Substitutions in a minibinder against DsbA

The target is the thiol:disulfide interchange protein DsbA from Halarcobacter ebronensis: MMLKRKVGALLITAVALLGADFQEGVNYTKLDQPLNVEKNTIVKVFSFTCPFCYKYDKAVTEPVITQVLKDKPEASFEVWHLYSKGKYGQQGSNLMAVARARDIKAGITSVFDKHGLLKKMKFTYYKAYHDKNQRWDSGEDDFYKAGFEILGISSKADFEKEVASPEVQELLKRWEPAYPIAKIQGIPAFVVNGKYLLKTQAIKSRDYMVELVEYLLKK

The starting design is a 66-residue helical minibinder: FDLEKFKEDLRKIAEKAKNEPPATREATFFYLMNEAQRVAEEEGLSEEEEEELNKFMSELMDFLEQ

Here is the predicted structure of the unmutated complex.
């Protein structure tokens, strides 16, 4: 009985890929109304009630965006809370904007900073909603309790005064386009250079997403 | 649409991928997340069914990433 060895011919093709091939309508779409943001701005639209926003922020967003900002340090990343989703969408936006405004004033530029109030606020409300199934049926004061603890606020009147401040109102106004963006294909939504909305369902890996975002930054 | 059938199909895919190389596990992670998102957007799930799917997907994706 002779043992047959199949010697497979491996064709090693040294193909230098000079960049990923991404296509409009497949990997991204172009917004009809460009965002009013600086060049090289990356925006994520999220809601604390959004299950896939939470899944992205647990495992995908930070490693991807950290790599993009390392490769293109002139780029910036912002997160915009969608005020219109869920019973407490506006109240969630108010909390997130106060947290972010305080972080900016404190010199915390990264939304991933472990010392940032925004990161703590976002993940506290993600966990409350998705892991603990909290719905705050008792009312708005019940909703605010965790957020006020994070901010060190004991008075709703003091919170409302801070929400009315110019720096917080500027953030809330800046985030208003989150609503029309979310109506296009839902959230999480990533917008690159104010123009290019990622098709998240076409993303195959973290590295694929890094390449796509960097491609769209160059357009 | 059969949510229990869908969950069982995704569970089998995740369990098979758990023992695969890191690149295959990552590709599977994105596939599962994208399929669950598609179903949540397209199949007209009830509020209870959406909550059930979301809890299932959270556990399944945590399992795959361990």
């Amino acid at each position: 009985m002779m043992l047959k060895r199949k010697v497979g011919a491996l064709l090693i093709t040294a193909v230098a890929l000079l960049g990923a091939d991404f296509q409009e309508g497949v990997n991204y779409t172009k917004l009809d109304q460009p965002l009013n943001v600086e060049k090289n701005t990356i925006v994520k639209v999220f809601s604390f009630t959004c299950p896939f926003c939470y899944k992205y922020d647990k495992a995908v967003t930070e490693p991807v965006i950290t790599q993009v900002l390392k490769d293109k340090p002139e780029a910036s990343f912002e997160v915009w809370h969608l005020y219109s989703k869920g019973k407490y969408g506006q109240q969630g936006s108010n909390l997130m904007a106060v947290a972010r405004a305080r972080d900016i004033k404190a010199g915390i530029t990264s939304v991933f900073d472990k010392h940032g109030l925004l990161k703590k606020m976002k993940f506290t409300y993600y966990k409350a909603y998705h892991d603990k199934n909290q719905r705050w049926d008792s009312g708005e004061d019940d909703f605010y309790k965790a957020g006020f603890e994070i901010l060190g606020i004991s008075s709703k009147a003091d919170f409302e005064k801070e929400v009315a401040s110019p720096e917080v109102q500027e953030l809330l106004k800046r985030w208003e386009p989150a609503y029309p963006i979310a109506k296009i294909q839902g959230i999480p939504a990533f917008v690159v250079n104010g123009k290019y909305l990622l098709k998240t369902q076409a993303i195959k890996s973290r590295d694929y997403m890094v390449e796509l975002v960097e491609y769209l930054l160059k357009k | 649409f059969d949510l229990e059938k869908f969950k069982e199909d995704l569970r089998k895919i995740a369990e098979k991928a758990k023992n695969e190389p890191p690149a295959t596990r990552e590709a599977t992670f994105f596939y599962l997340m994208n399929e669950a998102q598609r179903v949540a957007e397209e199949e007209g799930l009830s509020e209870e069914e959406e909550e059930e799917l979301n809890k299932f997907m959270s556990e399944l994706m945590d399992f795959l990433e361990q």

The binder's second helix lies across target Phe52, Tyr56, Ala59 and Val60 and the stretch from Gln201 to Arg206. Its third helix faces target Pro51, Lys55, Lys58 and Arg135. All structures and outcomes here come from computation, and none has been checked by experiment. Each candidate is compared with the reference, the best design so far.

The first candidate combines E26D and Q37P. Binder Glu26 touches target Ser205 and forms a salt bridge with Arg206, while binder Gln37 rests on target Phe52. The pair underperforms in silico. Asp26 keeps the bridge and Pro37 the Phe52 contact, but the binder shifts and its Glu41 loses a hydrogen bond to target Gln201. Proline may distort the helix, though its effect is not isolated.

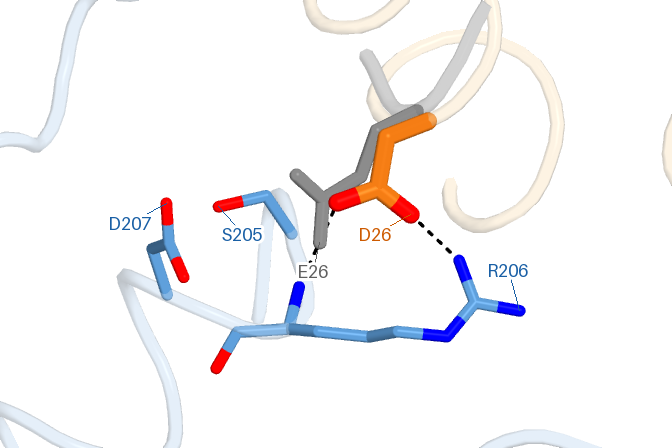
E26D near target Ser205 and Arg206, with the old binder laid onto the new pose, the old side chain gray, the new one orange and target residues blue. Throughout, dashed lines are the polar contacts of just the one model drawn; the text follows the consensus of the predictions, so the two can differ.

Next come F30V and D62E. Binder Phe30 nestles against target Val60 and Ile203 through Arg206, and binder Asp62 pairs with target Lys58. Predicted affinity falls sharply. No reliable binding arrangement emerges, so new contacts cannot be described.

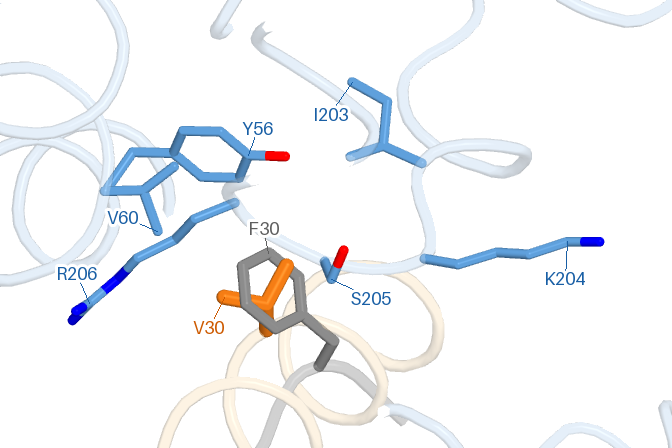
F30V beside target Tyr56, Val60 and Ile203 through Arg206.

D62E alone lengthens the acid that pairs with target Lys58. Predicted affinity is essentially unchanged, and the starting design remains the reference. Glu62 makes no lasting contact, so the bridge seems dispensable, which points to F30V for the preceding drop.

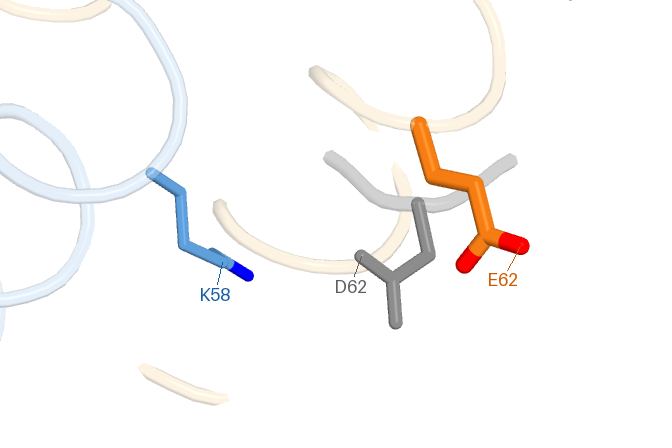
D62E beside target Lys58.

F29K and R38T replace a binder ring lying on target Ala59 and an arginine grazing target Gln201. The candidate is predicted to bind more weakly. Lys29 finds no stable partner, Thr38 remains peripheral, and the binder moves, losing salt bridges to target Lys58 and Arg206. Trading a nonpolar contact for positive charge on this basic surface is a plausible cause.

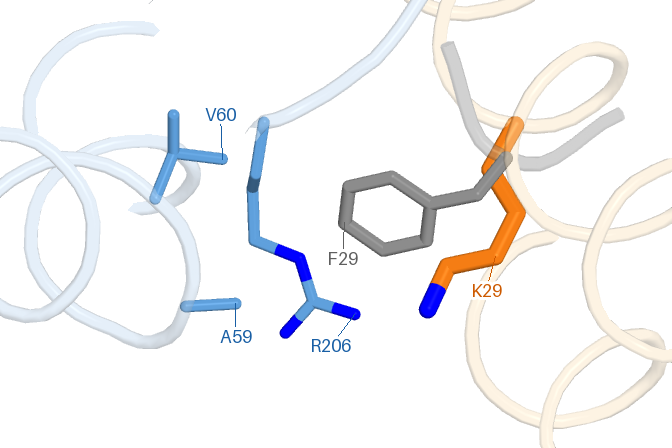
F29K near target Ala59, Val60 and Arg206.

With Q37Y and R38H, the binder residues touching target Phe52 and skimming Gln201 both become rings. Predicted affinity falls. Tyr37 keeps Phe52 and hydrogen-bonds to the target's Gln185 backbone, and His38 leans on Gln201, but the binder shifts and its Glu41 releases Gln201. The rings may fit only by displacing the helix.

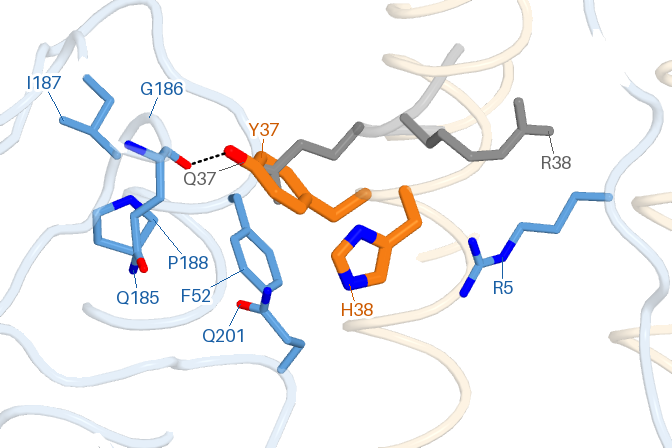
Q37Y and R38H near target Phe52, Gln185 and Gln201.

N54D puts a negative charge where binder Asn54 touches target Pro51. It outperforms the reference in silico and takes its place. Asp54 keeps Pro51 and adds a salt bridge to target Lys55 and a hydrogen bond to His130, while binder Met57 and Ser58 also engage Lys55. The short acid appears to complement the lysine and settle the third helix around it.

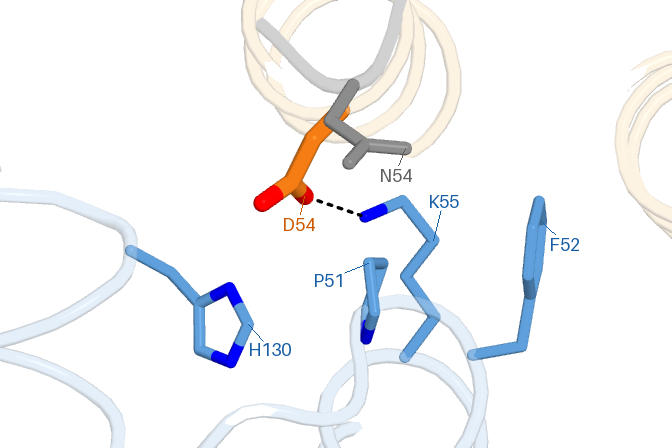
N54D among target Pro51, Phe52, Lys55 and His130.

Q37M and M61L alter the binder residues resting on target Phe52 and Lys55, respectively. Predicted affinity rises, and both join N54D in the reference. Met37 now spans target Phe52, Thr200 and Gln201, while Leu61 stays on Lys55. A flexible, nonpolar chain plausibly suits the aromatic surface better than an amide, but either substitution could be responsible.

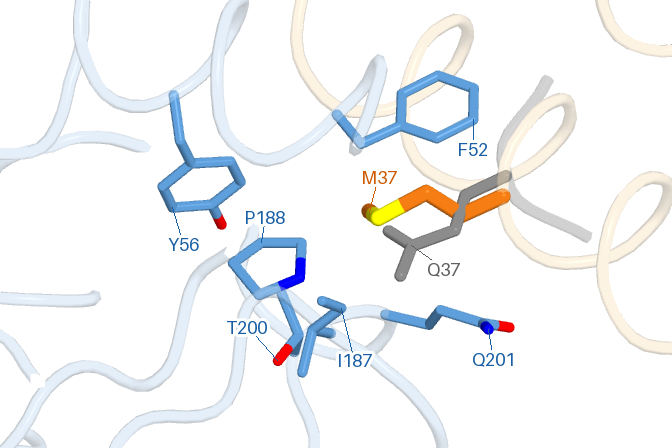
Q37M near target Phe52, Thr200 and Gln201.

S58H enlarges binder Ser58, which hydrogen-bonds to target Lys55. This candidate underperforms in silico. His58 turns to target Tyr54 and Lys58 instead, suggesting that a small hydroxyl fits better beside Lys55.

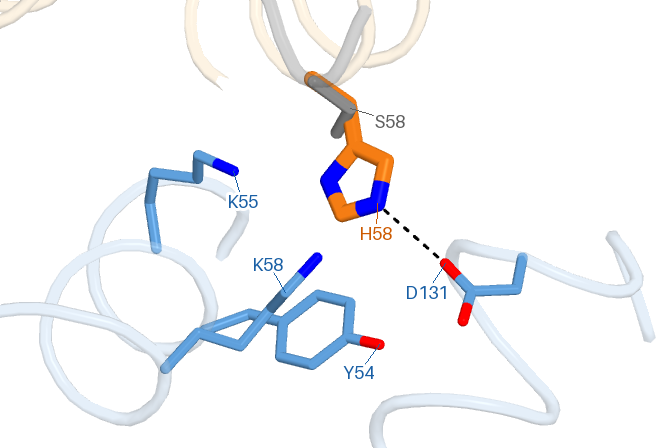
S58H near target Tyr54, Lys55 and Lys58.

A40I accompanies S58H in the next candidate, changing a binder alanine at the edge of target Phe52 along with the serine bonded to Lys55. Weaker binding is predicted. Ile40 reaches Phe52, and His58 bonds to target Lys55, His130 and Asp131. However, the binder shifts, its Asp54 and Glu51 lose their salt bridges, and its Asp62 nears the like-charged target Asp131. The added contacts apparently do not repay the disruption.

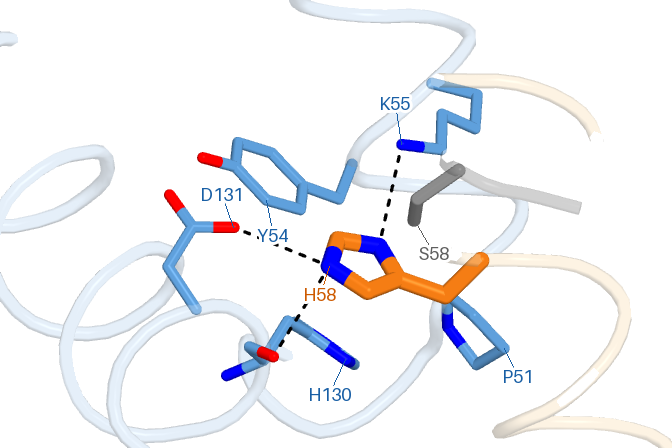
S58H near target Tyr54, Lys55, His130 and Asp131.

E8A and K12A remove charges from the binder's first helix, where neither residue holds a target contact. Predicted affinity stays about level. The alanines are also out of contact, consistent with positions outside the interface.

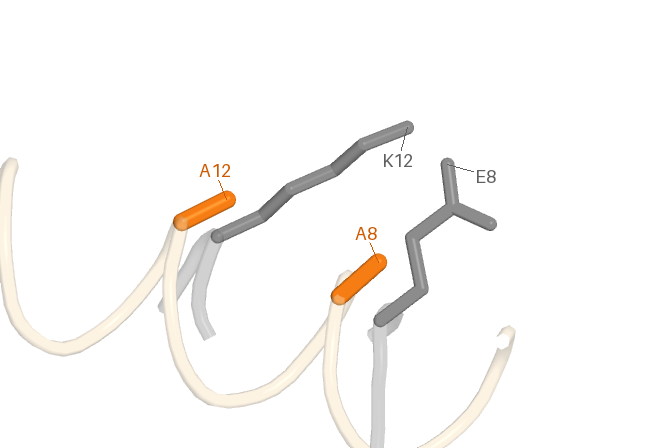
E8A and K12A, with no target residue close enough to draw.

D54E adds a methylene to the binder acid that engages target Pro51, Lys55 and His130. It is predicted to bind more weakly. Glu54 retains Pro51 and His130, but the binder shifts, and its residues 54, 57 and 58 all lose Lys55, although others pick it up. With charge unchanged, length is the likely problem.

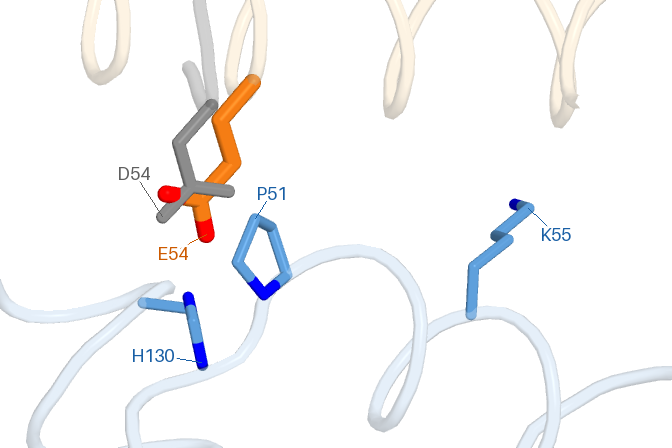
D54E among target Pro51, Lys55 and His130.

E8A by itself trims a binder glutamate with no steady target partner. The candidate matches the reference in silico. Ala8 likewise stays clear of the target.

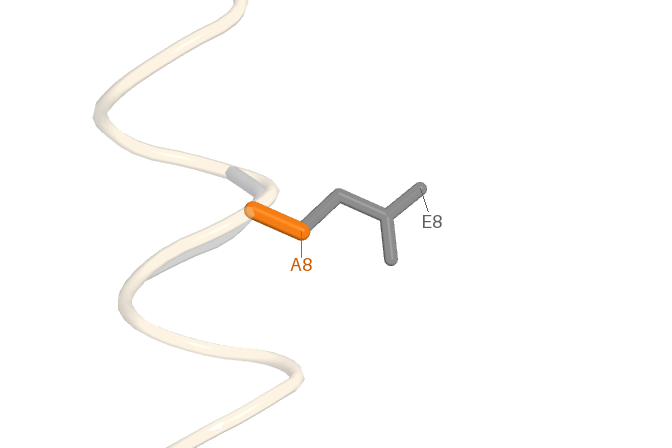
E8A, with no target residue nearby to draw.

M33I and E41H change binder Met33, which lies on target Phe52 and Tyr56, and binder Glu41, which hydrogen-bonds to target Gln201. Predicted affinity holds steady, and neither is carried forward. Ile33 touches target Lys55 and Tyr56, His41 meets Gln185 and Gly186, and binder Asn34 rearranges its hydrogen bonds. Gains and losses may cancel.

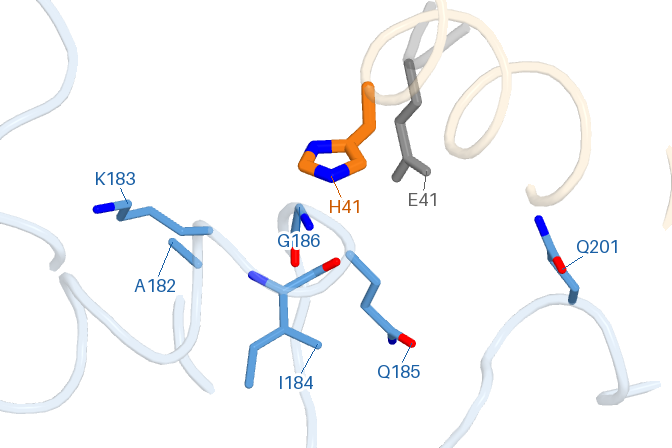
E41H near target Gln185, Gly186 and Gln201.

Pairing E41H with S58H replaces the binder residues hydrogen-bonded to target Gln201 and Lys55. The candidate underperforms by a wide margin in silico. His41 contacts target Gln185 and Gly186, His58 contacts Tyr54 and Asp131, and in the shifted pose binder Asp54 loses a backbone hydrogen bond with Lys55. The drop exceeds that of S58H alone, perhaps because both helices are disturbed at once.

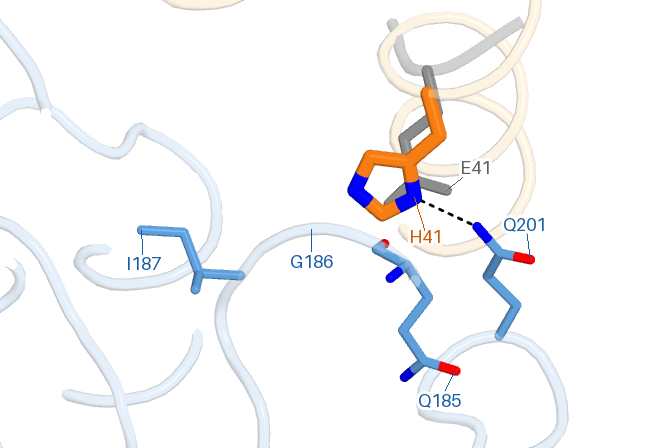
E41H near target Gln185, Gly186, Ile187 and Gln201.

D54E and S58H together lengthen the binder acid and enlarge the serine that both grip target Lys55. Predicted affinity falls. Glu54 keeps only target Pro51, while His58 takes over Lys55 and His130 and reaches Asp131. The binder moves and its Glu65 loses target Arg206, again suggesting that larger side chains fit poorly here.

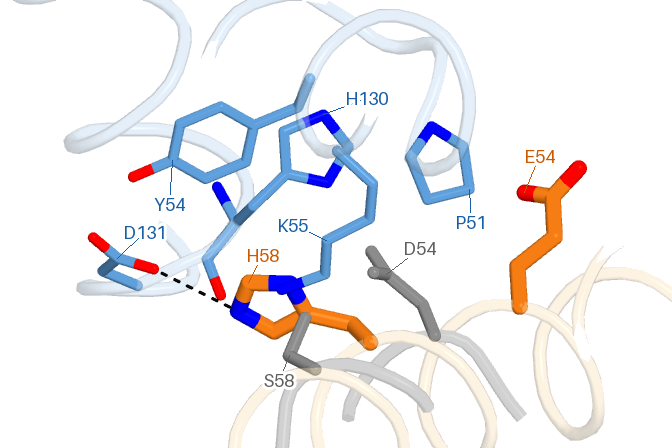
S58H and D54E near target Pro51, Lys55, His130 and Asp131.

F30G removes the binder ring seated against target Val60 and Ile203 through Arg206. Far weaker binding is predicted, and the model finds no dependable placement. Glycine both empties the site and favors helix poorly, but the similar result with valine suggests that the missing ring matters.

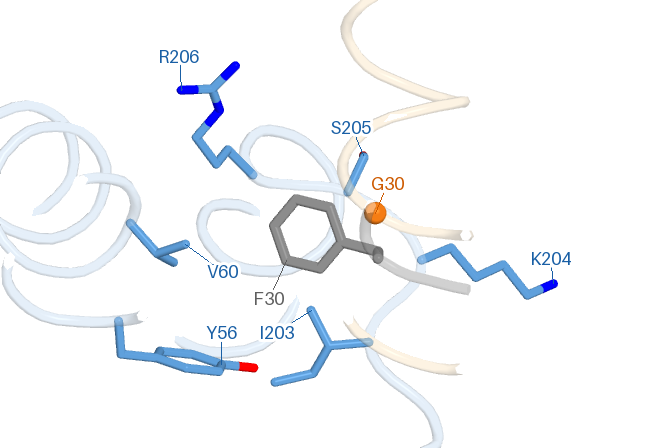
F30G beside target Tyr56, Val60 and Ile203 through Arg206.

Y31I replaces binder Tyr31, which leans on target Arg5. Predicted affinity barely moves. Ile31 has no persistent contact, so the Arg5 interaction probably contributes little.

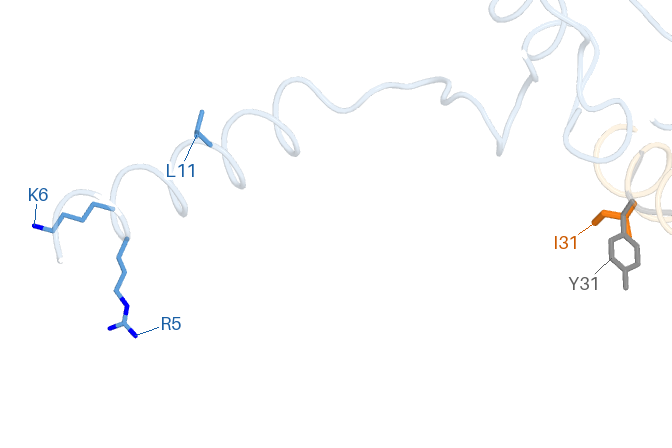
Y31I near target Arg5, Lys6 and Leu11.

M33I and D54E alter the binder methionine on target Phe52 and Tyr56 and the aspartate at Pro51, Lys55 and His130. The combination underperforms in silico. Ile33 keeps both aromatic neighbors, but the binder shifts and Glu54 touches only Pro51. D54E alone behaves similarly and could account for the result.

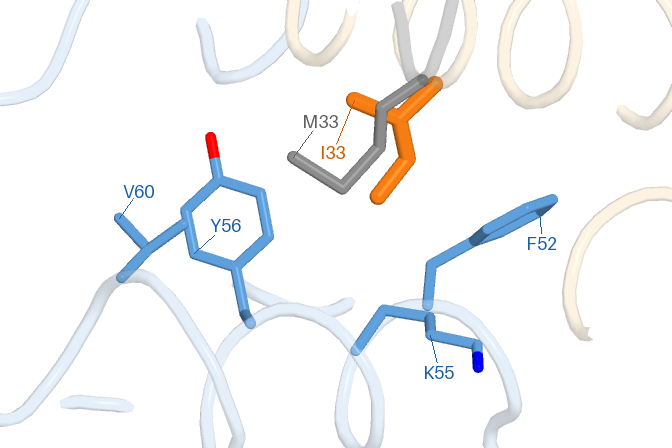
M33I near target Phe52, Lys55, Tyr56 and Val60.

The best design overall carries N54D, Q37M and M61L. It has a confidently modelled interface and is predicted to bind far more tightly than the start: FDLEKFKEDLRKIAEKAKNEPPATREATFFYLMNEAMRVAEEEGLSEEEEEELDKFMSELLDFLEQ

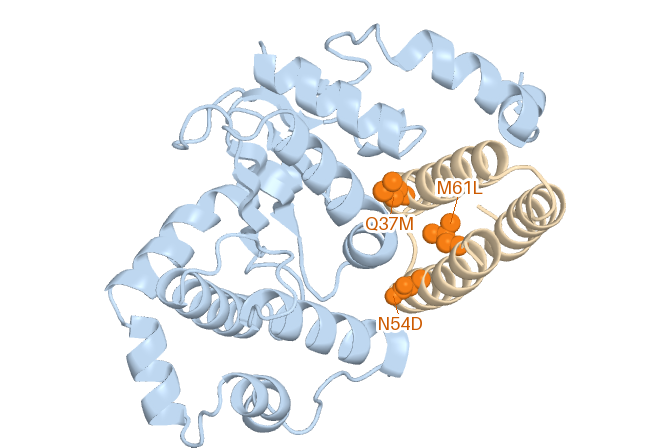
The final complex, with the target pale blue, the binder pale orange and side chains that differ from the start as orange spheres.

The predictions favor a large aromatic side chain at binder position 30, against target Val60 and Ile203 through Arg206, and a short acid at binder 54, between target Lys55 and His130. A small serine at binder 58 completes that polar cluster. Nonpolar cover for target Phe52, Tyr56 and Ala59 comes from binder Phe29, Met33 and Met37, with Leu61 on target Lys55, though these positions are changed only in pairs. Binder Glu26 and Asn34 hold the target's Gln201 to Arg206 stretch in the model, but their individual value is unknown. Binder positions 8, 12, 31 and 62 tolerate the substitutions tried.

The predictions argue against shrinking binder Phe30, lengthening Asp54 or placing histidine at 58 and, less certainly, against lysine at 29 and proline or tyrosine at 37. Extra contacts that come with a displaced binder bring no predicted gain in this series.